# Side-chain swaps in a minibinder against Archease

The target is Archease from a Deltaproteobacteria bacterium.

Target sequence: MADHSFEEHVGEVRLLVRAGTLAELFAESGRALAELMTDAAGAPTGATEHVVVRARDREALLVEWINELVYRSETRKKVYTEFDVERVDDHELSVAAHGVDATDLRTAVKAATFHDLRIDEGPEGFRASVVLDV

Starting minibinder sequence: SIIEEIISLLDELIAKDGEYEGMIEKHKEVLEADSPEAEEPYKFMKRHYKTLAKKNPGVKEYKRVAELAGKLIKEEFN

This is the structural model for those sequences.
């Protein structure tokens, strides 16, 4: 089970994610990003892209994941809306990502930052907080 | 070169504030590769640093990176 919410501030959005597993946490963060980028959840029309990201720890991995999706969206003109996590640990994430062509991006998410970055693991799963520059 | 100057400015930005290190490293990789396919990545870089310059007018490096990215696009793709 996973969900997300946003806290909006001038020039920033704080993304809050809850999930039962680490894989669900990363997938939900990708869906949250898509929600910021587009109002329309159309059927996937593009080919599957295989995304692998690596980082020194799971917090840095979350930032790298979001930044990779932003980079791909901006340079390939897609919004990635569906995610099949193939592998995840504290240092590597492998995902099959499905995009839609993005002719109408509502907001330009610039980057995920390390500001107040946190992933907490507890008895009921994972909670993450990441600040996005918009 | 323009590319070398941009990389130097990006390294200065990481040294001053590591908050954007992740995206800066992606932009450095594009610059180092300097592929014929780099037009959209360079356009993204220009937009990205132009926005940061507006938000942070005291950080002169953002504006300079955006200006140099524009020049790079003109020289390589115009």
């Amino acid at each position: 089970m996973a969900d997300h919410s946003f806290e909006e501030h001038v020039g920033e959005v704080r993304l809050l994610v809850r999930a039962g597993t680490l894989a669900e946490l990363f997938a939900e963060s990708g869906r949250a990003l898509a929600e910021l980028m587009t109002d329309a959840a159309g059927a996937p029309t593009g080919a599957t892209e295989h995304v692998v990201v690596r980082a020194r720890d799971r917090e840095a991995l979350l930032v790298e994941w979001i930044n990779e999706l932003v980079y791909r969206s901006e340079t390939r003109k897609k919004v990635y809306t569906e995610f099949d996590v193939e592998r995840v640990d504290d240092h590597e994430l492998s995902v099959a990502a499905h995009g839609v062509d993005a002719t109408d991006l509502r907001t330009a998410v610039k980057a995920a930052t390390f500001h107040d970055l946190r992933i907490d693991e507890g008895p009921e799963g994972f909670r993450a907080s990441v600040v996005l520059d918009v | 070169s323009i590319i070398e100057e941009i990389i130097s400015l990006l390294d200065e930005l990481i040294a001053k504030d590591g908050e954007y290190e992740g995206m800066i490293e992606k932009h450095k990789e594009v610059l180092e590769a300097d592929s014929p396919e780099a037009e959209e990545p360079y356009k993204f870089m220009k937009r990205h640093y132009k926005t940061l310059a507006k938000k942070n007018p005291g950080v002169k490096e953002y504006k300079r990176v955006a200006e140099l990215a524009g020049k790079l696009i003109k020289e390589e793709f115009n």

Nothing here rests on measurement: every structure and every effect on binding is a prediction.

## I24L

The first design swaps binder I24, a helix 2 residue with no steady target contact, for leucine. This is predicted to weaken binding, so the starting sequence remains the working design, the one on which further swaps are made. Leucine makes no steady contact either, and the interface offers no explanation.

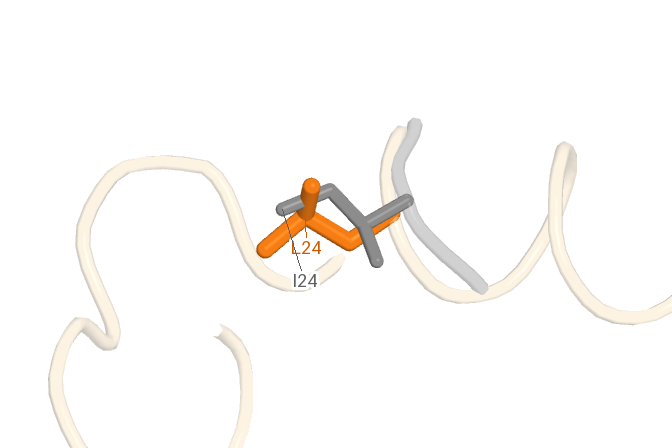
Binder swap I24L, with the old side chain gray and the new one orange; target residues, blue in close-ups, are too distant to appear. Dashes in these pictures mark polar contacts in a single prediction; the text counts only contacts that most of the models share.

## K26R, E40R, R47Y and T51A

Binder K26, in helix 2, lies against target E68 and Y71 and forms a salt bridge with the former. In helix 3, binder E40 and R47 pair with target K77 and E74 respectively, while binder T51 touches target K110.

Together the swaps are predicted to weaken binding greatly and are dropped. The binder can no longer be placed reliably. Disrupted charge pairing is a plausible cause, though no single swap can be blamed.

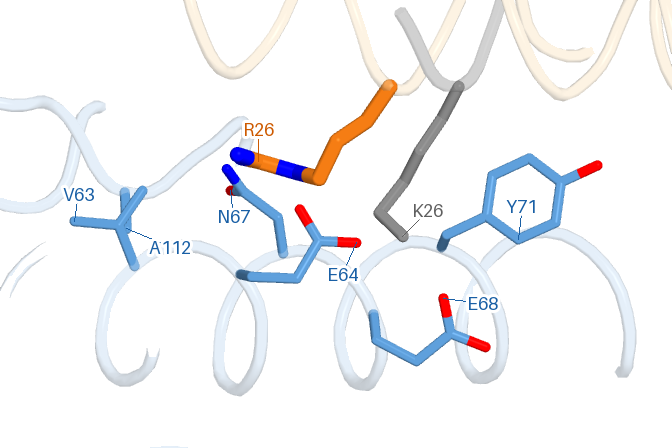
Binder swap K26R, overlaid on the earlier pose near target E64, N67, E68 and Y71.

## E19T, M23A, K26Q and F44M

Binder loop residue E19 grazes target F114, binder M23 rests on target N67, and binder K26 pairs with target E68. From helix 3, binder F44 covers target V70, Y71 and E74.

Predicted binding weakens sharply, and the working design stands. No dependable pose emerges, perhaps because several contacts along one target helix are disturbed at once.

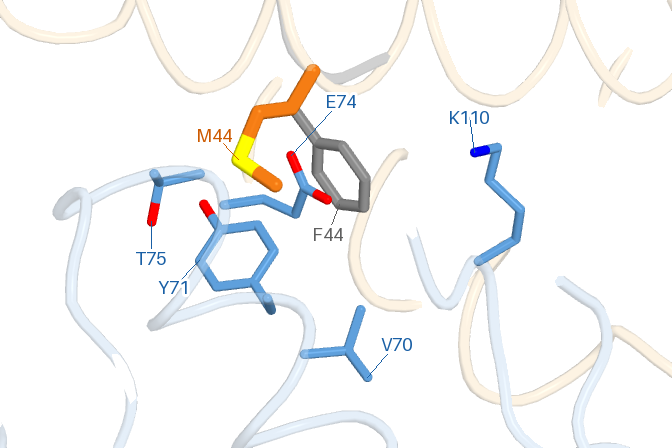
Binder swap F44M, overlaid on the earlier pose near target V70, Y71 and E74.

## K26L

Here binder K26 alone changes, replacing the lysine beside target E68 and Y71 with leucine. The swap is predicted to weaken binding greatly and is not kept. The binder's placement becomes uncertain. Leucine is shorter and uncharged, which suggests that lysine's reach and its pairing with target E68 matter.

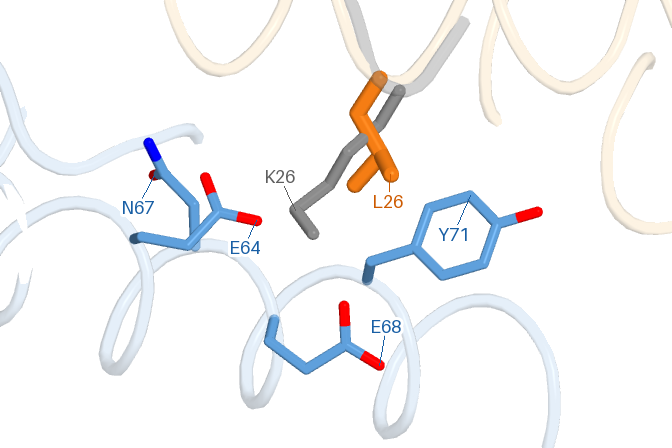
Binder swap K26L, overlaid on the earlier pose near target E68 and Y71.

## E32R, R47K, V65I and E76K

Of these binder residues, only R47 steadily engages the target, through its salt bridge to target E74. Binder E32 sits in helix 2, and V65 and E76 in helix 4.

The combination is predicted to weaken binding and is set aside. Lysine preserves the salt bridge and the other new residues make no steady contact, so the contacts leave the loss unexplained.

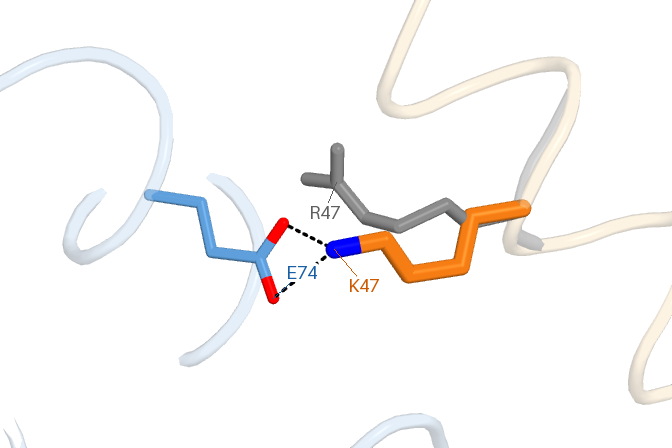
Binder swap R47K beside target E74, with the old binder overlaid on the new pose.

## H27F

Binder H27, in helix 2, has no steady target contact and becomes phenylalanine. This swap is predicted to strengthen binding and enters the working design.

The new ring also lacks a steady contact. Elsewhere, binder P41 now meets target Y71, while binder E40 loses its salt bridge to target K77. The benefit may be indirect, with a more hydrophobic ring adjusting how the binder's helices sit.

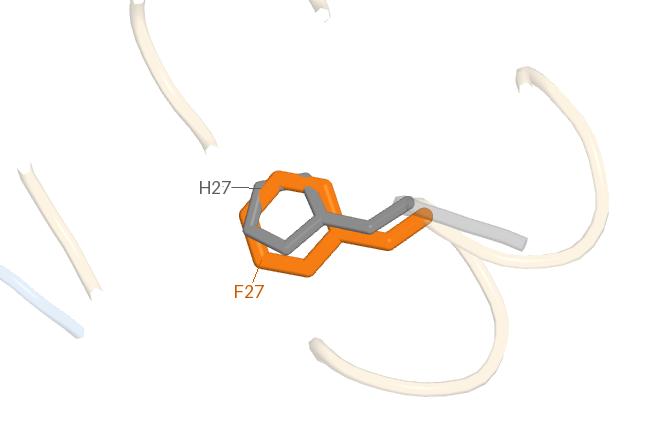
Binder swap H27F, with no target residue near enough to draw.

## E19D, E21N, R47Y and T51P

Binder E19 now hydrogen-bonds to target H115 and, backbone to backbone, to target F114, which binder E21 brushes. Binder R47 pairs with target E74 but lies near the like-charged target K77, and binder T51 touches target K110.

A large predicted weakening of binding rules this design out. It has no reliable pose. Proline may distort helix 3 and tyrosine cannot keep the salt bridge, but their effects are not separated.

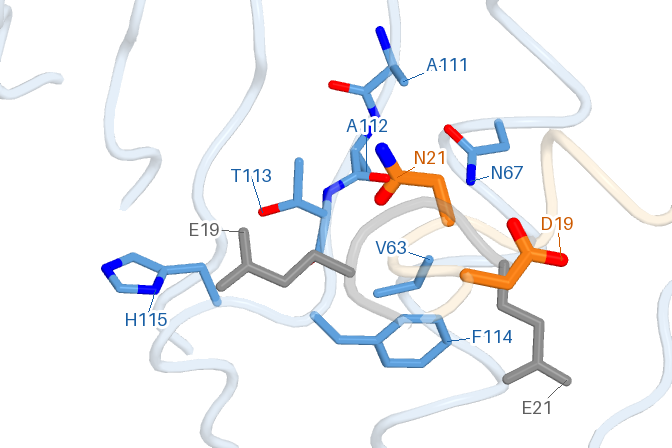
Binder swaps E21N and E19D, overlaid on the earlier pose near target T113, F114 and H115.

## E19M, E21I, G22M and R47H

Binder E19 bonds to target F114 and H115, and binder R47 to target E74. Early in helix 2, binder E21 and G22 skim target F114, the glycine also approaching target E64 and N67.

These swaps are predicted to weaken binding and are discarded. Binder M22 reaches target A60, V63, E64 and F114, binder M19 meets target T113, and binder H47 hydrogen-bonds to target K110. The added packing apparently fails to repay the lost loop hydrogen bonds and salt bridge.

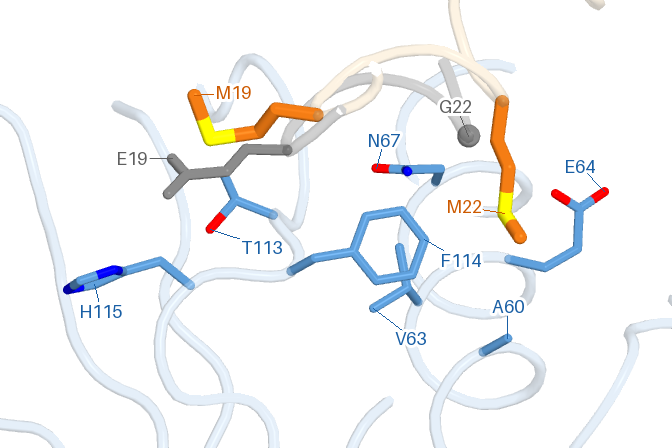
Binder swaps E19M and G22M among target A60, V63, E64, T113, F114 and H115.

## F44M

Binder F44, now against target Y71, E74 and T75, becomes methionine with no accompanying swap. Binding is predicted to weaken greatly, so phenylalanine stays.

Methionine still reaches target V70, Y71 and E74, but the pose shifts and binder Y20 loses target A111 and D133. A flexible chain probably seats the binder less well than a broad, rigid ring.

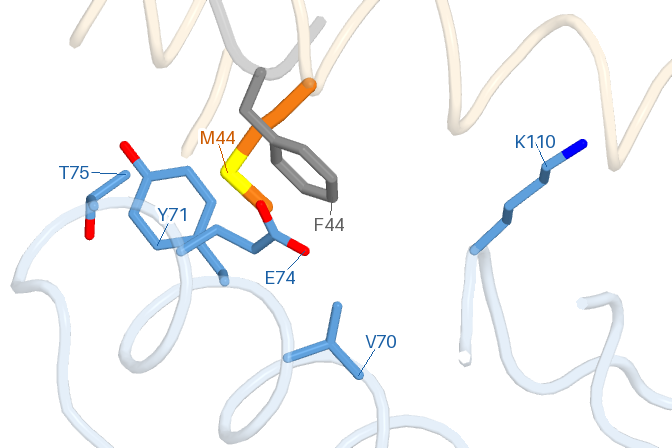
Binder swap F44M beside target V70, Y71, E74 and T75.

## Y20N

Binder Y20, in the loop, lies against target A111, T113 and D133 and hydrogen-bonds to the last. Swapping it for asparagine is predicted to weaken binding severely, and the tyrosine is retained.

Asparagine makes no steady contact, and binder K26 loses a salt bridge to target E64. The small polar side chain seems unable to fill the ring's place.

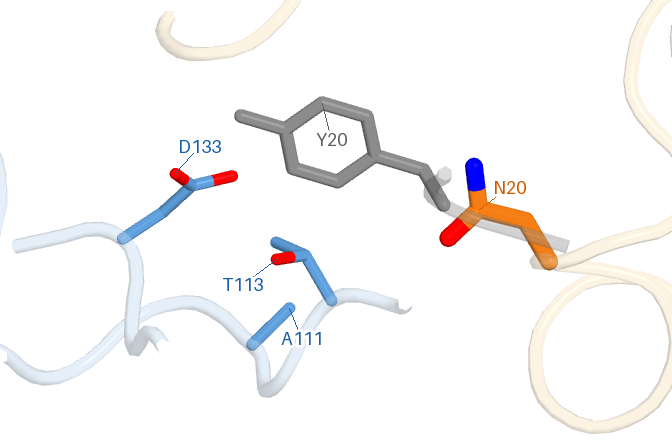
Binder swap Y20N beside target A111, T113 and D133.

## Y20F and E21Q

This design removes the hydroxyl of binder Y20, which bonds to target D133, and the charge of binder E21, at the edge of target F114. Predicted binding is essentially unchanged, and the working design stays as it is.

Phenylalanine keeps the packing against target A111, T113 and D133 without the hydrogen bond, while glutamine has no steady partner. The ring therefore appears to matter more than its hydroxyl.

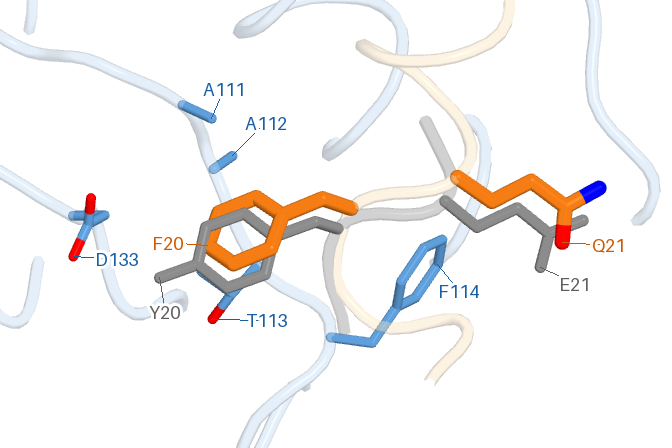
Binder swaps Y20F and E21Q near target A111, T113, F114 and D133.

## Y20Q, E40L, T51M and K55N

Binder Y20 occupies its site beside target D133, while binder E40 and T51 touch target T75 and K110 respectively. Binder K55, in helix 3, forms a salt bridge with target D133 and hydrogen-bonds to the backbone of target G11 and V134.

The set is predicted to weaken binding and is left behind. In a shifted pose, binder L40 keeps target T75 and binder M51 meets target D133, but binder Q20 and N55 hardly reach the target. Losing the ring and the lysine may outweigh the new packing.

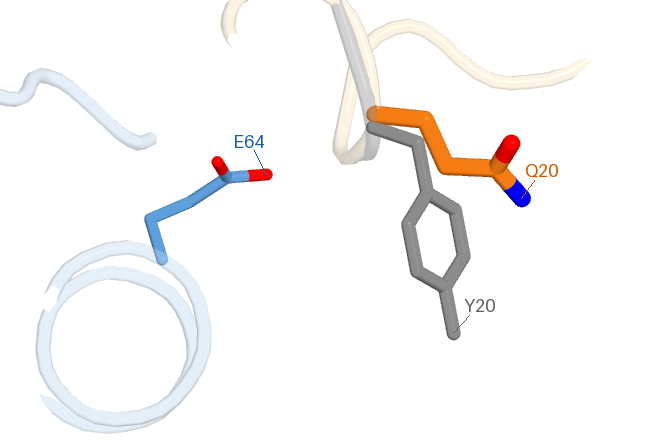
Binder swap Y20Q near target E64, with the old binder overlaid on the new pose.

## M23L and K55E

Binder M23 nestles against target N67, V70 and A111, and binder K55 pairs with target D133. Weaker binding is predicted, so neither swap is kept.

Leucine touches target N67 and Y71 but leaves the other partners, and glutamate puts a negative charge near target D133. Altered packing, repulsion or both could be responsible.

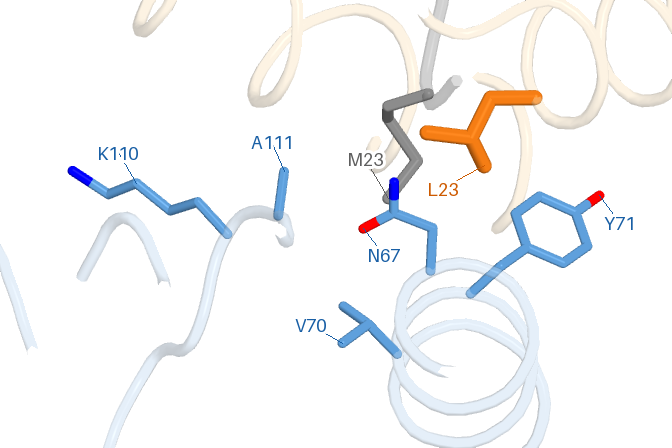
Binder swap M23L among target N67, V70, Y71 and A111.

## F44Q

Glutamine replaces binder F44, the ring against target Y71, E74 and T75. The swap is predicted to weaken binding greatly and is rejected. No pose can be trusted, consistent with a polar amide being a poor substitute for an aromatic surface here.

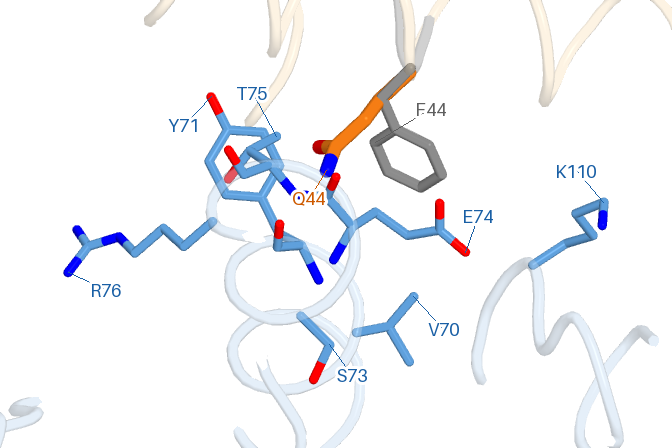
Binder swap F44Q, overlaid on the earlier pose near target Y71, E74 and T75.

## G22A and E32R

Both swaps lie in binder helix 2, where E32 has no steady partner and G22 only skims target E64, N67 and F114. The pair is predicted to strengthen binding, and both join H27F in the working design.

Alanine rests against target F114, while arginine makes no steady contact. The methyl group may fill a small gap and steady the helix, although neither swap is tested alone.

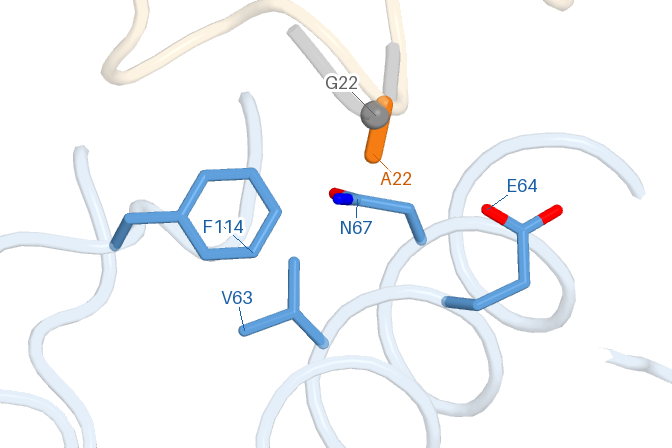
Binder swap G22A near target V63, E64, N67 and F114.

## Y20N, I24M, F27H and K71E

Binder Y20 contacts target A111, T113 and D133, and binder F27 now brushes target Y71. Binder I24 and K71, the latter in helix 4, have no steady target contact.

Predicted binding is far weaker, and the working design is unchanged. Asparagine only grazes target T113 and D133, and binder P41 loses target Y71. This fits the earlier single swaps at binder positions 20 and 27, though the other changes may contribute.

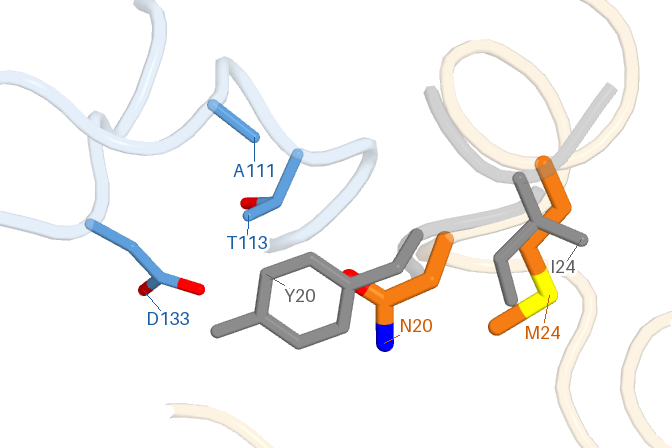
Binder swaps Y20N and I24M, with target A111, T113 and D133.

## F44N

Binder F44, still against target Y71, E74 and T75, becomes asparagine. This is predicted to weaken binding sharply and is not carried forward. The binder finds no convincing placement. As with methionine and glutamine, the likely problem is the missing ring.

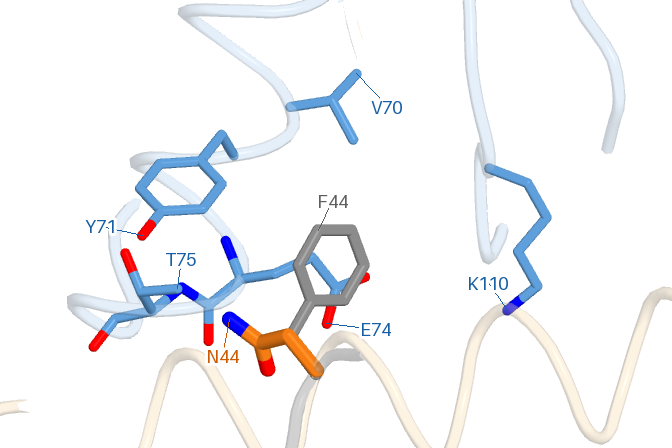
Binder swap F44N, overlaid on the earlier pose near target Y71, E74 and T75.

## D17S, I24L, H48F and E76S

Binder H48, in helix 3, leans on target K110 and hydrogen-bonds to its backbone. Binder D17, I24 and E76, in helices 1, 2 and 4, lack steady target contacts.

Together the swaps are predicted to strengthen binding greatly, and all are kept. The pose shifts: binder F48 settles against target N67 and A111, and binder S17 makes a backbone hydrogen bond to target R56. Binder Y20 moves from target A111 and T113 to target V63 and F114.

The new ring may favor this seating by taking over the patch at target A111, but no swap can be credited alone. I24L, unfavorable by itself earlier, may be either outweighed or better suited to this setting.

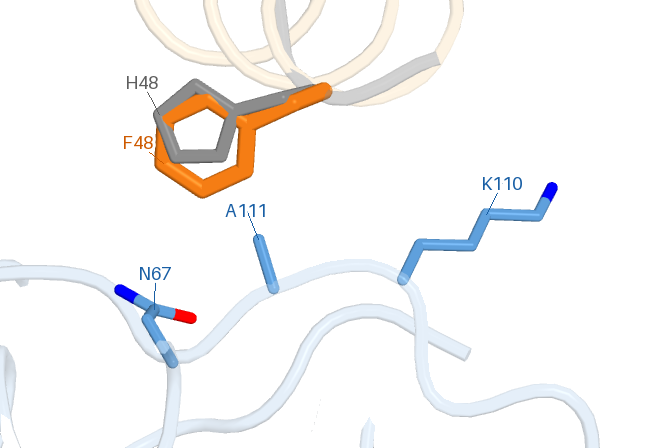
Binder swap H48F near target N67, K110 and A111, with the old binder overlaid on the new pose.

## D17S, G22A, I24L, H27F, E32R, H48F and E76S combined

The best design carries these seven swaps and is predicted to bind far more strongly than the start, with a confidently modelled interface.

Final sequence: SIIEEIISLLDELIAKSGEYEAMLEKFKEVLRADSPEAEEPYKFMKRFYKTLAKKNPGVKEYKRVAELAGKLIKESFN

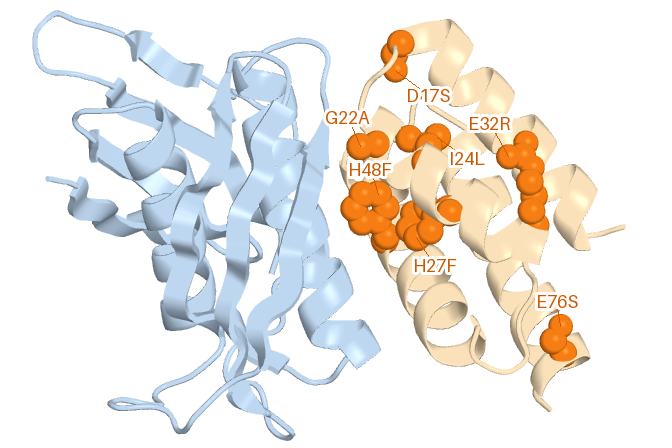
The final complex, with the target pale blue, the binder pale orange and the side chains that differ from the start as orange spheres.

The predictions favor a binder that lays aromatic rings against the target helix spanning V63 to T75 and the neighboring stretch from K110 to F114. The clearest preferences are phenylalanine at binder position 44, against target V70, Y71 and E74, and a ring at position 20, where tyrosine or phenylalanine serves. Phenylalanine is also favored over histidine at 27. Phenylalanine at 48, alanine at 22 and methionine at 23 fit the best model, though their support comes from combined swaps.

Around this core, the models favor complementary charges. Binder K26, R47 and K55 pair with target E68, E74 and E12 respectively, and binder E21 and E40 with target R56 and K77. They disfavor nonaromatic replacements at binder positions 20 and 44 and leucine at 26. Less certainly, they argue against a negative charge at 55, proline within helix 3, and extra bulk gained at the cost of hydrogen bonds and salt bridges.